Client: The target is bacterial LL-diaminopimelate aminotransferase.

Its sequence is: MTQCGAAAIFTPEGQSQVRQHIDYYLENARTILDWAHRTGLKAYGGEDSPYVWLQTPDGCGSWEFFDRMLNEAGVVCTPGVGFGPCGEGYVRLTAFNTHDATREAMEQLAGLSL

The starting minibinder is: QSFEESRRAGNRARLDAKRAELEAANGYDAEVKDIIDRLQALADKPNPARSDIASLGRDLYRVRKKLGVSDADALVFAVDVGQLLLAQ

This is the structural model for those sequences.
Amino acid sequence: MTQCGAAAIFTPEGQSQVRQHIDYYLENARTILDWAHRTGLKAYGGEDSPYVWLQTPDGCGSWEFFDRMLNEAGVVCTPGVGFGPCGEGYVRLTAFNTHDATREAMEQLAGLSL
Amino acid sequence: QSFEESRRAGNRARLDAKRAELEAANGYDAEVKDIIDRLQALADKPNPARSDIASLGRDLYRVRKKLGVSDADALVFAVDVGQLLLAQ
């Protein structure tokens, strides 16, 4: 996802356009956070960023959970350890999708064995 | 042209762009070629197996790091490919 050009961001119209795009994706982030709350997994972010950080289940590494989410639920996440050692034990879910795609992904996550 | 046909064409164009990026990589070698062949094979399948998509994603991340791409950019690349293959 590319953002608006720097000059466009500083105009009132440009800032309104950036905010509208962010608000759309933040609604998706809220949907993801609601799913995480229902499953009991700890989740962070999604309030000022369209990324949600999800703590993996006990004993499950970032790449292991990436495999489980893809194999069991057909959802691709980003293993947190790829951002450095502090990211181990987390995955990142993106809210950069349509609302329909996000809702469908959350329904697919019902197939995940937690 | 139906909405679904337009979507598939757009997804395929994005997968072709990912393959082209790998083909143009500094440090291209037989390992990179092998991964490109696997990507192409999965892109040609209507419902590629999830385990094959996951395996390709791990290998894409590893190879892009070997080619000098940052960890974050290698992850984004691998995730994007996985999402595009899954959306076929």

Consultant: Every structure and binding outcome here is a computed prediction, not a measurement.

Client: Does R58Y+A72E make the binder hold the target more tightly or more loosely?

Consultant: Far more loosely, the prediction says. The binder's Arg58 forms a salt bridge with target Asp67, and both leans on target Trp63 and hydrogen-bonds to its backbone. Tyrosine cannot keep that salt bridge, while binder Glu72 brings a charge beside the target's nonpolar Phe83. No reliable pose emerges, so either explanation is an inference.

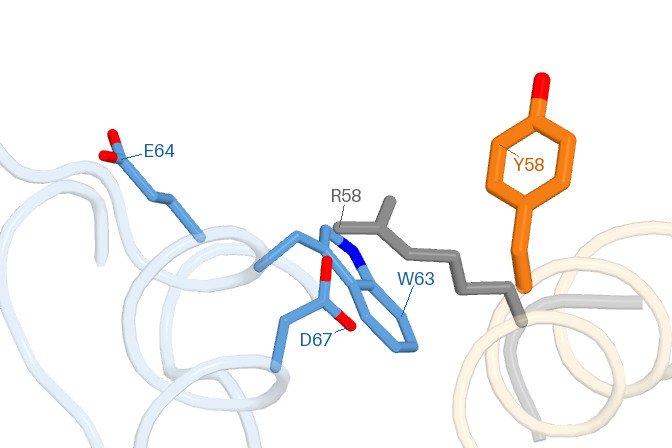
R58Y is overlaid on the earlier pose near target Trp63, Glu64 and Asp67, with the old side chain gray, the new one orange and target residues blue. Each close-up shows one of several predicted models, with close polar atoms joined by dashes; only those that persist from model to model count as bonds in the text.

Client: What would you expect A54F+V79I to do to binding?

Consultant: Probably weaken it greatly. Binder Ala54, in helix 3, rests against target Leu70, and binder Val79, in helix 4, meets target Val76 and Thr78. Both swaps add bulk where the surfaces already touch, so crowding is plausible, though the variant's placement is uncertain.

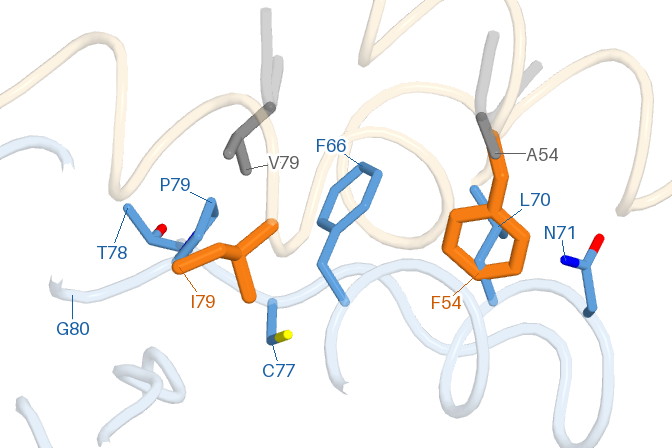
A54F and V79I are laid onto the earlier pose near target Phe66, Leu70 and Thr78.

Client: Y61P+L75R would impair recognition of the target. True?

Consultant: True, and severely, as modelled. The binder's Tyr61 and Leu75 both contact target Trp63 and Gly82, and the leucine also reaches Thr78, Pro79 and Phe83 there. Proline may distort helix 3, and arginine would put a charge into a largely nonpolar patch. There is no dependable structure to check this against.

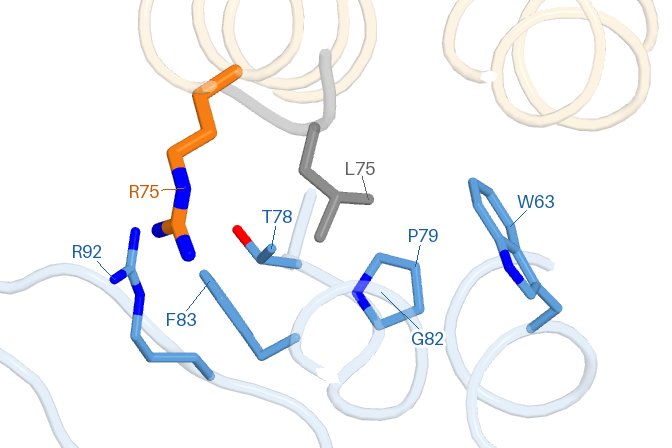
L75R is shown on the earlier pose among target Trp63, Pro79, Phe83 and Arg92.

Client: Does Y61R+Q83L leave binding better or worse than the running best?

Consultant: Much worse, by prediction, with no convincing arrangement of the pair. Binder position 61 gives up the aromatic ring that lies against target Trp63. Binder Gln83, beside target Val76, becomes branched and loses its polar tip. Either change could be responsible.

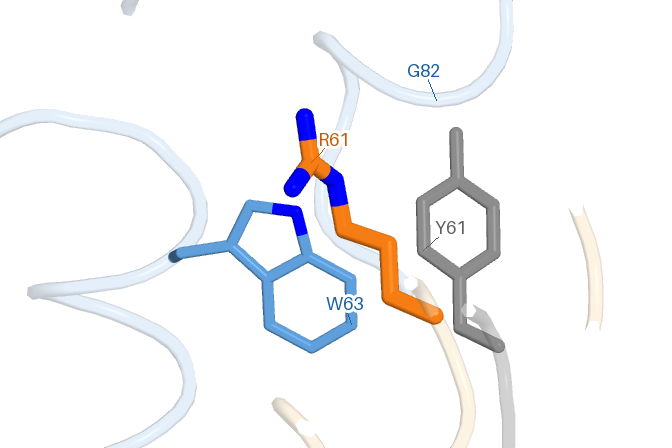
Y61R is superimposed on the earlier pose beside target Trp63 and Gly82.

Client: Is R50V+L75Y favourable or unfavourable for binding?

Consultant: Strongly unfavourable, as computed. Binder Arg50 stretches along target Leu70, Asn71 and Gly74 and hydrogen-bonds to the Asn71 backbone, which valine's short hydrocarbon side chain cannot do. Tyrosine may also be too large for binder position 75. The new contacts are unclear, and the starting design remains the running best.

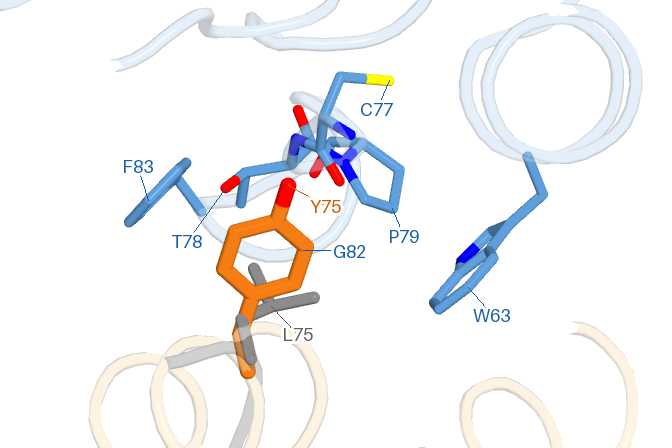
L75Y is set on the earlier pose near target Trp63, Pro79 and Phe83.

Client: Does the S51R+L75I variant bind more tightly or more loosely than the running best?

Consultant: More tightly, it is predicted, so both swaps are carried forward. Binder position 51 keeps its hydrogen bond to target Asn71, which uses the binder's backbone and so needs no particular side chain. Binder Ile75 preserves leucine's size and nonpolar character, staying against target Trp63, Pro79 and Gly82 while letting go of Thr78 and Phe83. These contacts don't explain the gain, and neither swap can take sole credit.

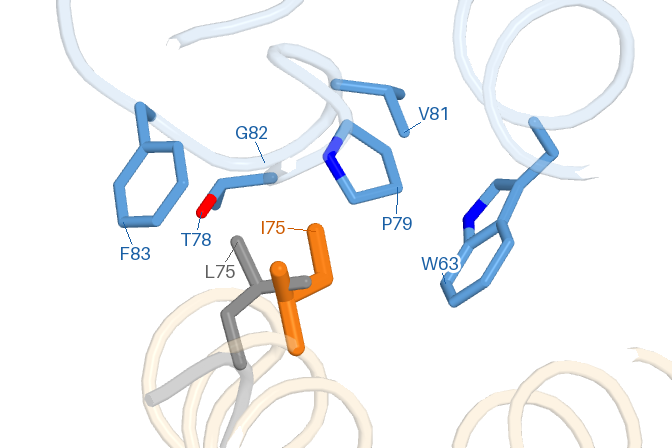
L75I is shown with target Trp63, Thr78, Pro79, Gly82 and Phe83.

Client: What do you expect from N47S+A72P, if anything?

Consultant: I expect much weaker binding. Binder Asn47 lies in a loop with no lasting hold on the target, whereas binder Ala72 touches target Phe83. Proline restricts the backbone and removes its amide hydrogen, which might unsettle this end of helix 4. The modelled complex is too uncertain to confirm that.

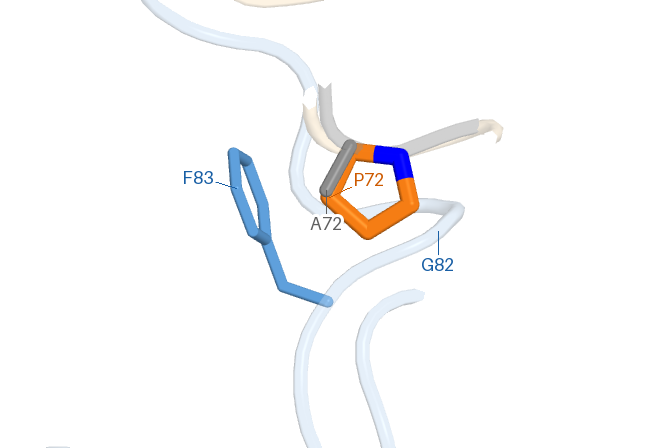
A72P is overlaid on the earlier pose beside target Gly82 and Phe83.

Client: V69L+A72P would impair recognition. Is that true?

Consultant: True, the predicted loss is large. Binder position 69, in a loop, has no steady target contact before or after, and binder Pro72 meets target Phe83 just as alanine does. The contacts leave the loss unexplained, although two poor steps sharing A72P cast suspicion on the proline.

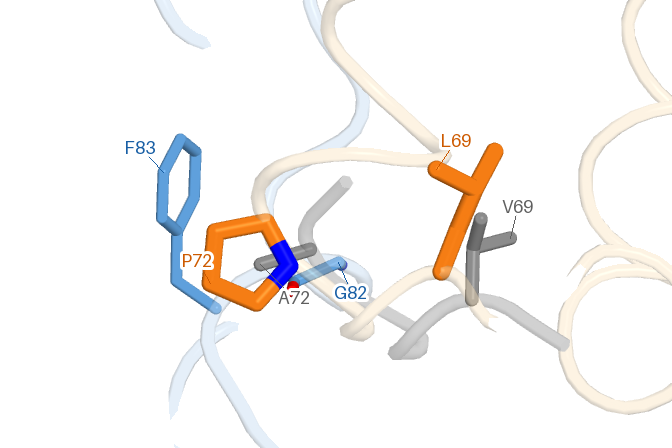
A72P and V69L appear with target Gly82 and Phe83.

Client: Tell me whether G57A+Y61W leaves binding better or worse.

Consultant: Far better, according to the prediction, and both swaps join the running best. Binder Gly57 only grazes target Trp63, but alanine's methyl group sits against both Trp63 and Phe66. Binder Tyr61 by now touches only target Trp63, and the broader tryptophan reaches Gly82 as well. Elsewhere, binder Val79 gains target Cys77, while binder Ala54 eases away from target Leu70.

Fuller coverage of the target's aromatic rings is a likely reason, and alanine also favours a helix more than glycine does. The swaps arrive together, so their shares are unknown.

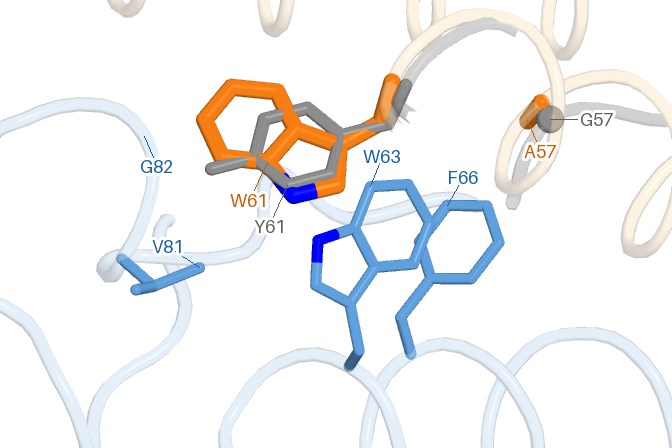
Y61W and G57A are shown with target Trp63, Phe66, Val81 and Gly82.

Client: State whether I53L+L86I is favourable or unfavourable.

Consultant: Very unfavourable, as predicted, with no trustworthy pose. The binder's Ile53 and Leu86 converge on target Leu70 from helices 3 and 4. These swaps keep size and hydrophobicity but move the branch points, which suggests that exact shape matters at one or both positions.

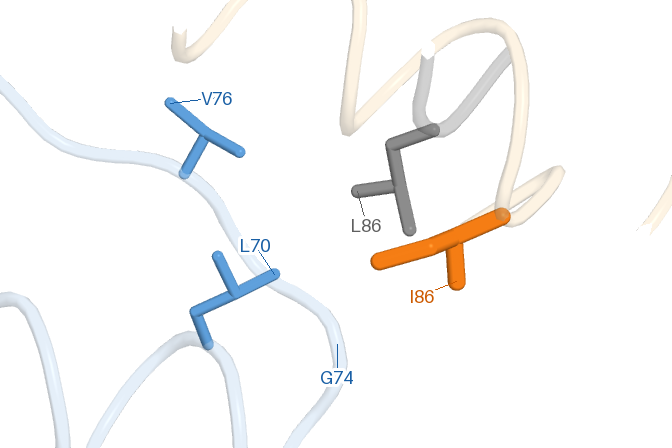
L86I is laid onto the earlier pose near target Leu70, Gly74 and Val76.

Client: Is binding tighter or looser with I53F+L86P?

Consultant: Far looser in the model. The same two binder contacts with target Leu70 are at stake. Phenylalanine may overfill the space that isoleucine occupies, and proline would shorten the other side chain while perhaps fraying helix 4. Where this variant would sit is unresolved.

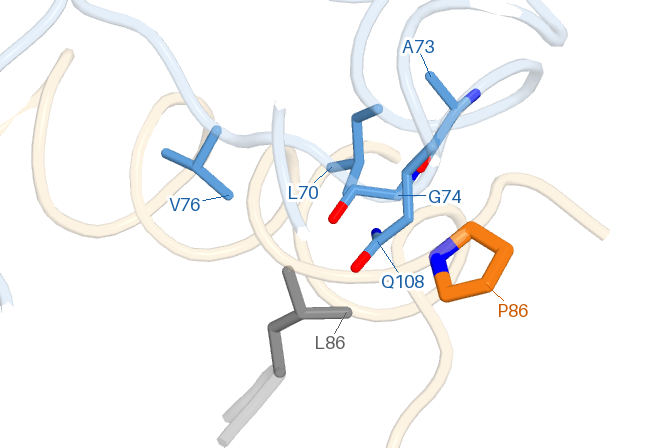
L86P is placed on the earlier pose near target Leu70, Ala73, Gly74 and Val76.

Client: What should A54M+I75F do to the strength of binding?

Consultant: It is expected to weaken it sharply. In the running best, binder Ala54 just brushes target Phe66, Asp67, Leu70 and Asn71, while binder Ile75 now nestles among target Trp63, Thr78, Pro79, Gly82 and Phe83. No clear pose results, but as in the earlier steps that enlarge these positions, extra bulk may push the helices off the target.

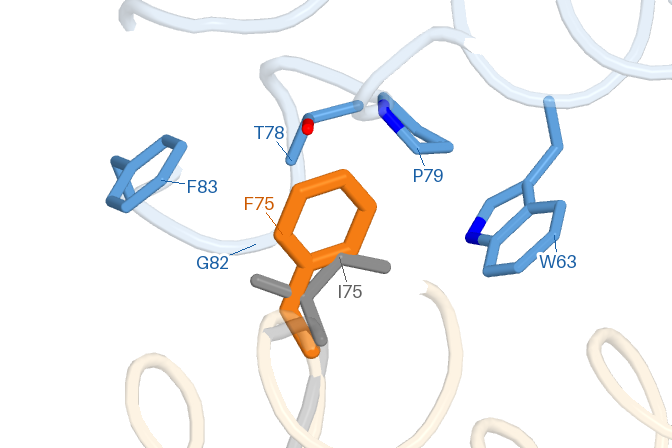
I75F is superimposed on the earlier pose among target Trp63, Pro79 and Phe83.

Client: I53R+A57F would impair recognition. True or not?

Consultant: True, and badly, by prediction. Arginine puts a charge where binder Ile53 covers target Leu70. Phenylalanine puts a whole ring where the methyl of binder Ala57 meets target Trp63 and Phe66. Either could spoil the fit, and there is no credible complex to tell them apart.

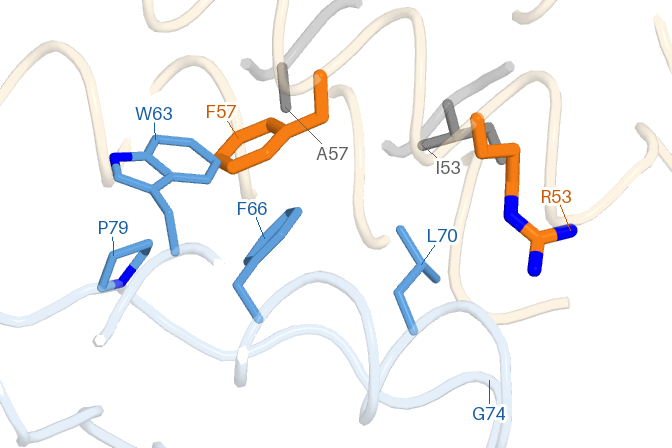
A57F and I53R are overlaid on the earlier pose near target Trp63, Phe66 and Leu70.

Client: Is D71T+L86Y better or worse than the running best?

Consultant: Much worse for computed binding, with the placement in doubt. Binder Asp71 hardly reaches target Gly82, though aspartate often stabilises the start of a helix. Binder Leu86 lies against target Leu70, where a longer, hydroxyl-tipped ring may fit poorly.

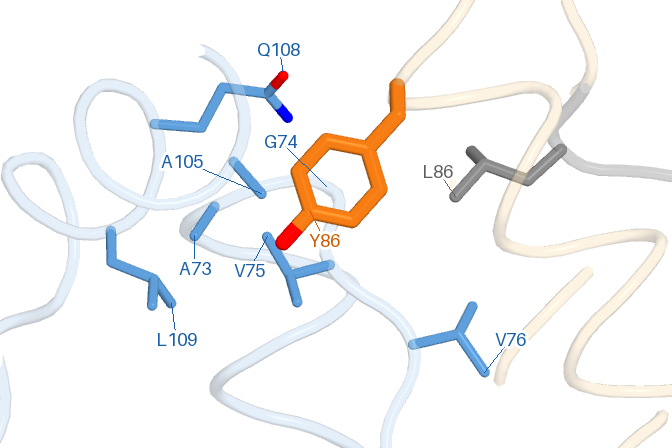
L86Y is set on the earlier pose near target Gly74, Val76 and Gln108.

Client: Would you call D71Q+V79L favourable or unfavourable?

Consultant: Highly unfavourable, the prediction indicates. Binder Val79 fits against target Cys77 and Thr78, and leucine, like isoleucine earlier, adds a carbon that there may be no room for. Binder Asp71 is also replaced again, however, and without a reliable pose the cause stays open.

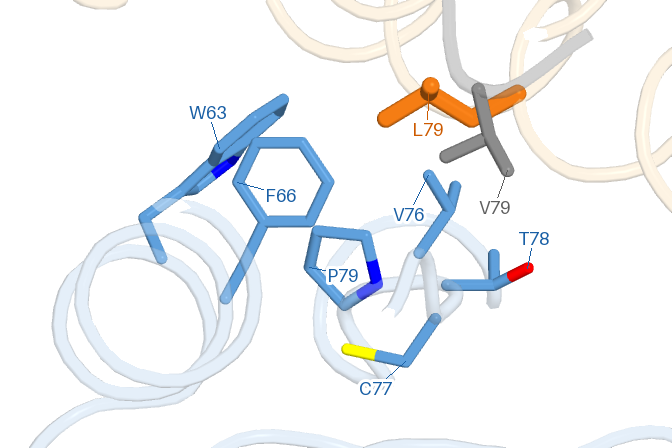
V79L is shown with target Phe66, Val76, Cys77 and Thr78.

Client: Does A57M+Q83H bind more tightly or more loosely?

Consultant: Neither; it is predicted to bind about as well, and the running best stands. Binder Met57 keeps target Phe66 and trades Trp63 for Val76, while binder His83 meets target Val76 as glutamine does. Binder Ala54 gains target Phe66, but binder Val79 loses target Cys77, and the backbone hydrogen bond between binder Ala72 and target Gly82 disappears. Gains and losses may roughly cancel.

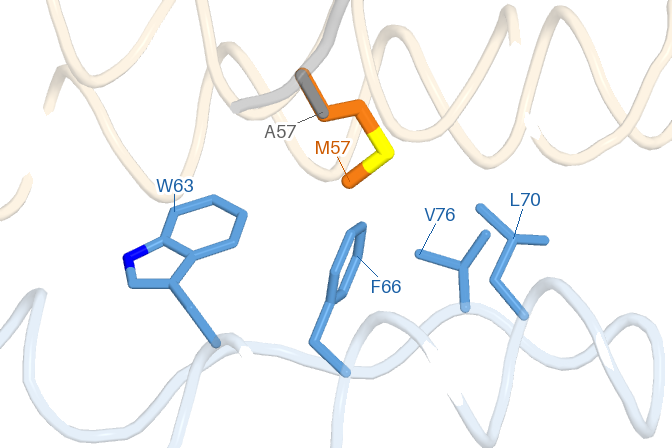
A57M appears with target Trp63, Phe66, Leu70 and Val76.

Client: What would you expect A54G+Q83H to do?

Consultant: Probably nothing much to modelled binding, so neither swap is kept. Binder Ala54 only skims the target, and glycine still skims target Phe66 and Leu70, so the methyl seems to contribute little. Binder His83 again preserves the contact with target Val76.

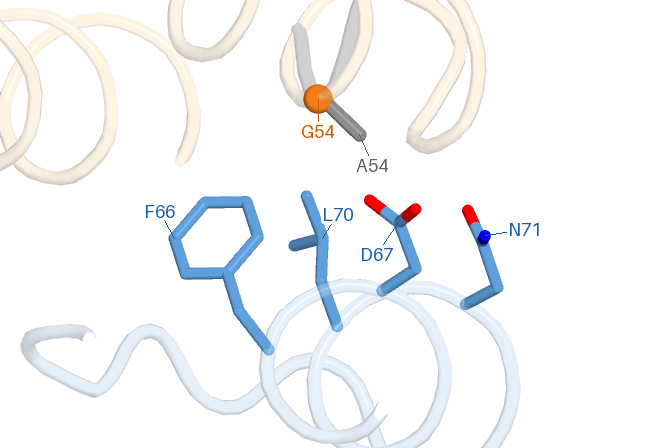
A54G is shown with target Phe66, Asp67, Leu70 and Asn71.

Client: R51S+A57L would impair recognition. True?

Consultant: True, predicted recognition is impaired. Binder Ser51 retains the backbone hydrogen bond to target Asn71, while binder Leu57 keeps target Phe66 but loses Trp63. The methionine variant loses Trp63 too without an overall penalty, so that alone is not enough to explain it. Leucine's failure to reach target Val76 may matter, as may the removal of binder Arg51.

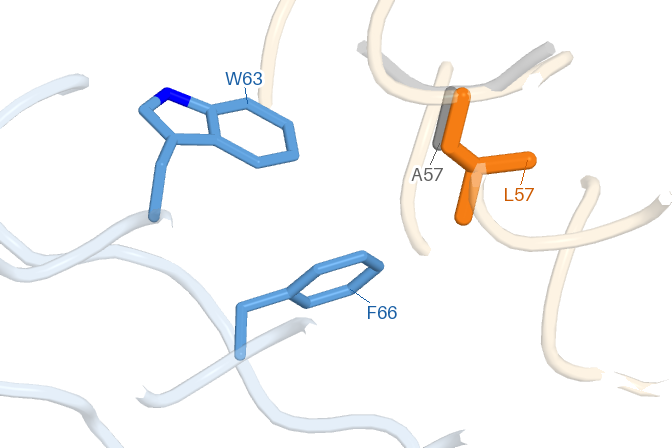
A57L appears beside target Trp63 and Phe66.

Client: Which design is best overall?

Consultant: The one carrying S51R+G57A+Y61W+L75I, which is predicted to bind far better than the start and has a confidently modelled interface.

Its sequence is: QSFEESRRAGNRARLDAKRAELEAANGYDAEVKDIIDRLQALADKPNPARRDIASLARDLWRVRKKLGVSDADAIVFAVDVGQLLLAQ

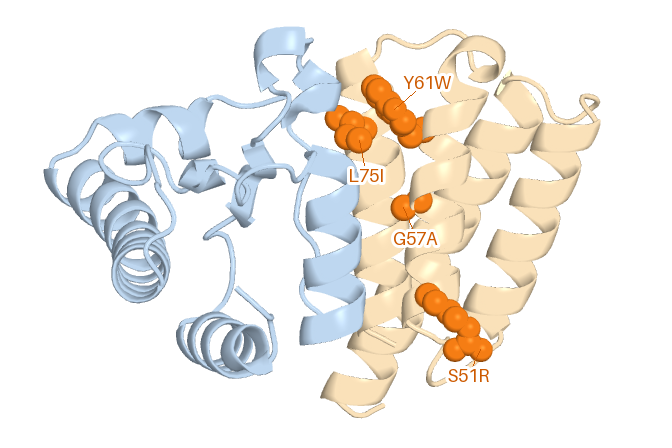
The whole final complex shows the target in pale blue and the binder in pale orange, with side chains that differ from the start as orange spheres.

Client: What does this target want from a binder?

Consultant: The predictions favour two helices fitted closely over a mostly nonpolar surface. Around target Trp63, Phe66 and the stretch from Thr78 to Phe83, the binder does best with a small Ala57, a broad aromatic Trp61 and aliphatic Ile75 and Val79. Binder Ile53 and Leu86 cover target Leu70. The polar anchors are binder Arg58 pairing with target Asp67, binder Arg50 and the Arg51 backbone bonding to target Asn71, and the backbone of binder Ala72 bonding to target Gly82.

On the binder, Gly54, Met57 and His83 appear tolerated in the pairs tried. Since every step couples two swaps, blame is tentative, but the predictions favour keeping the arginines and avoiding helix prolines, extra bulk at 54, 75 and 79, new charges against the nonpolar patches, and even small changes of shape in the pair at 53 and 86.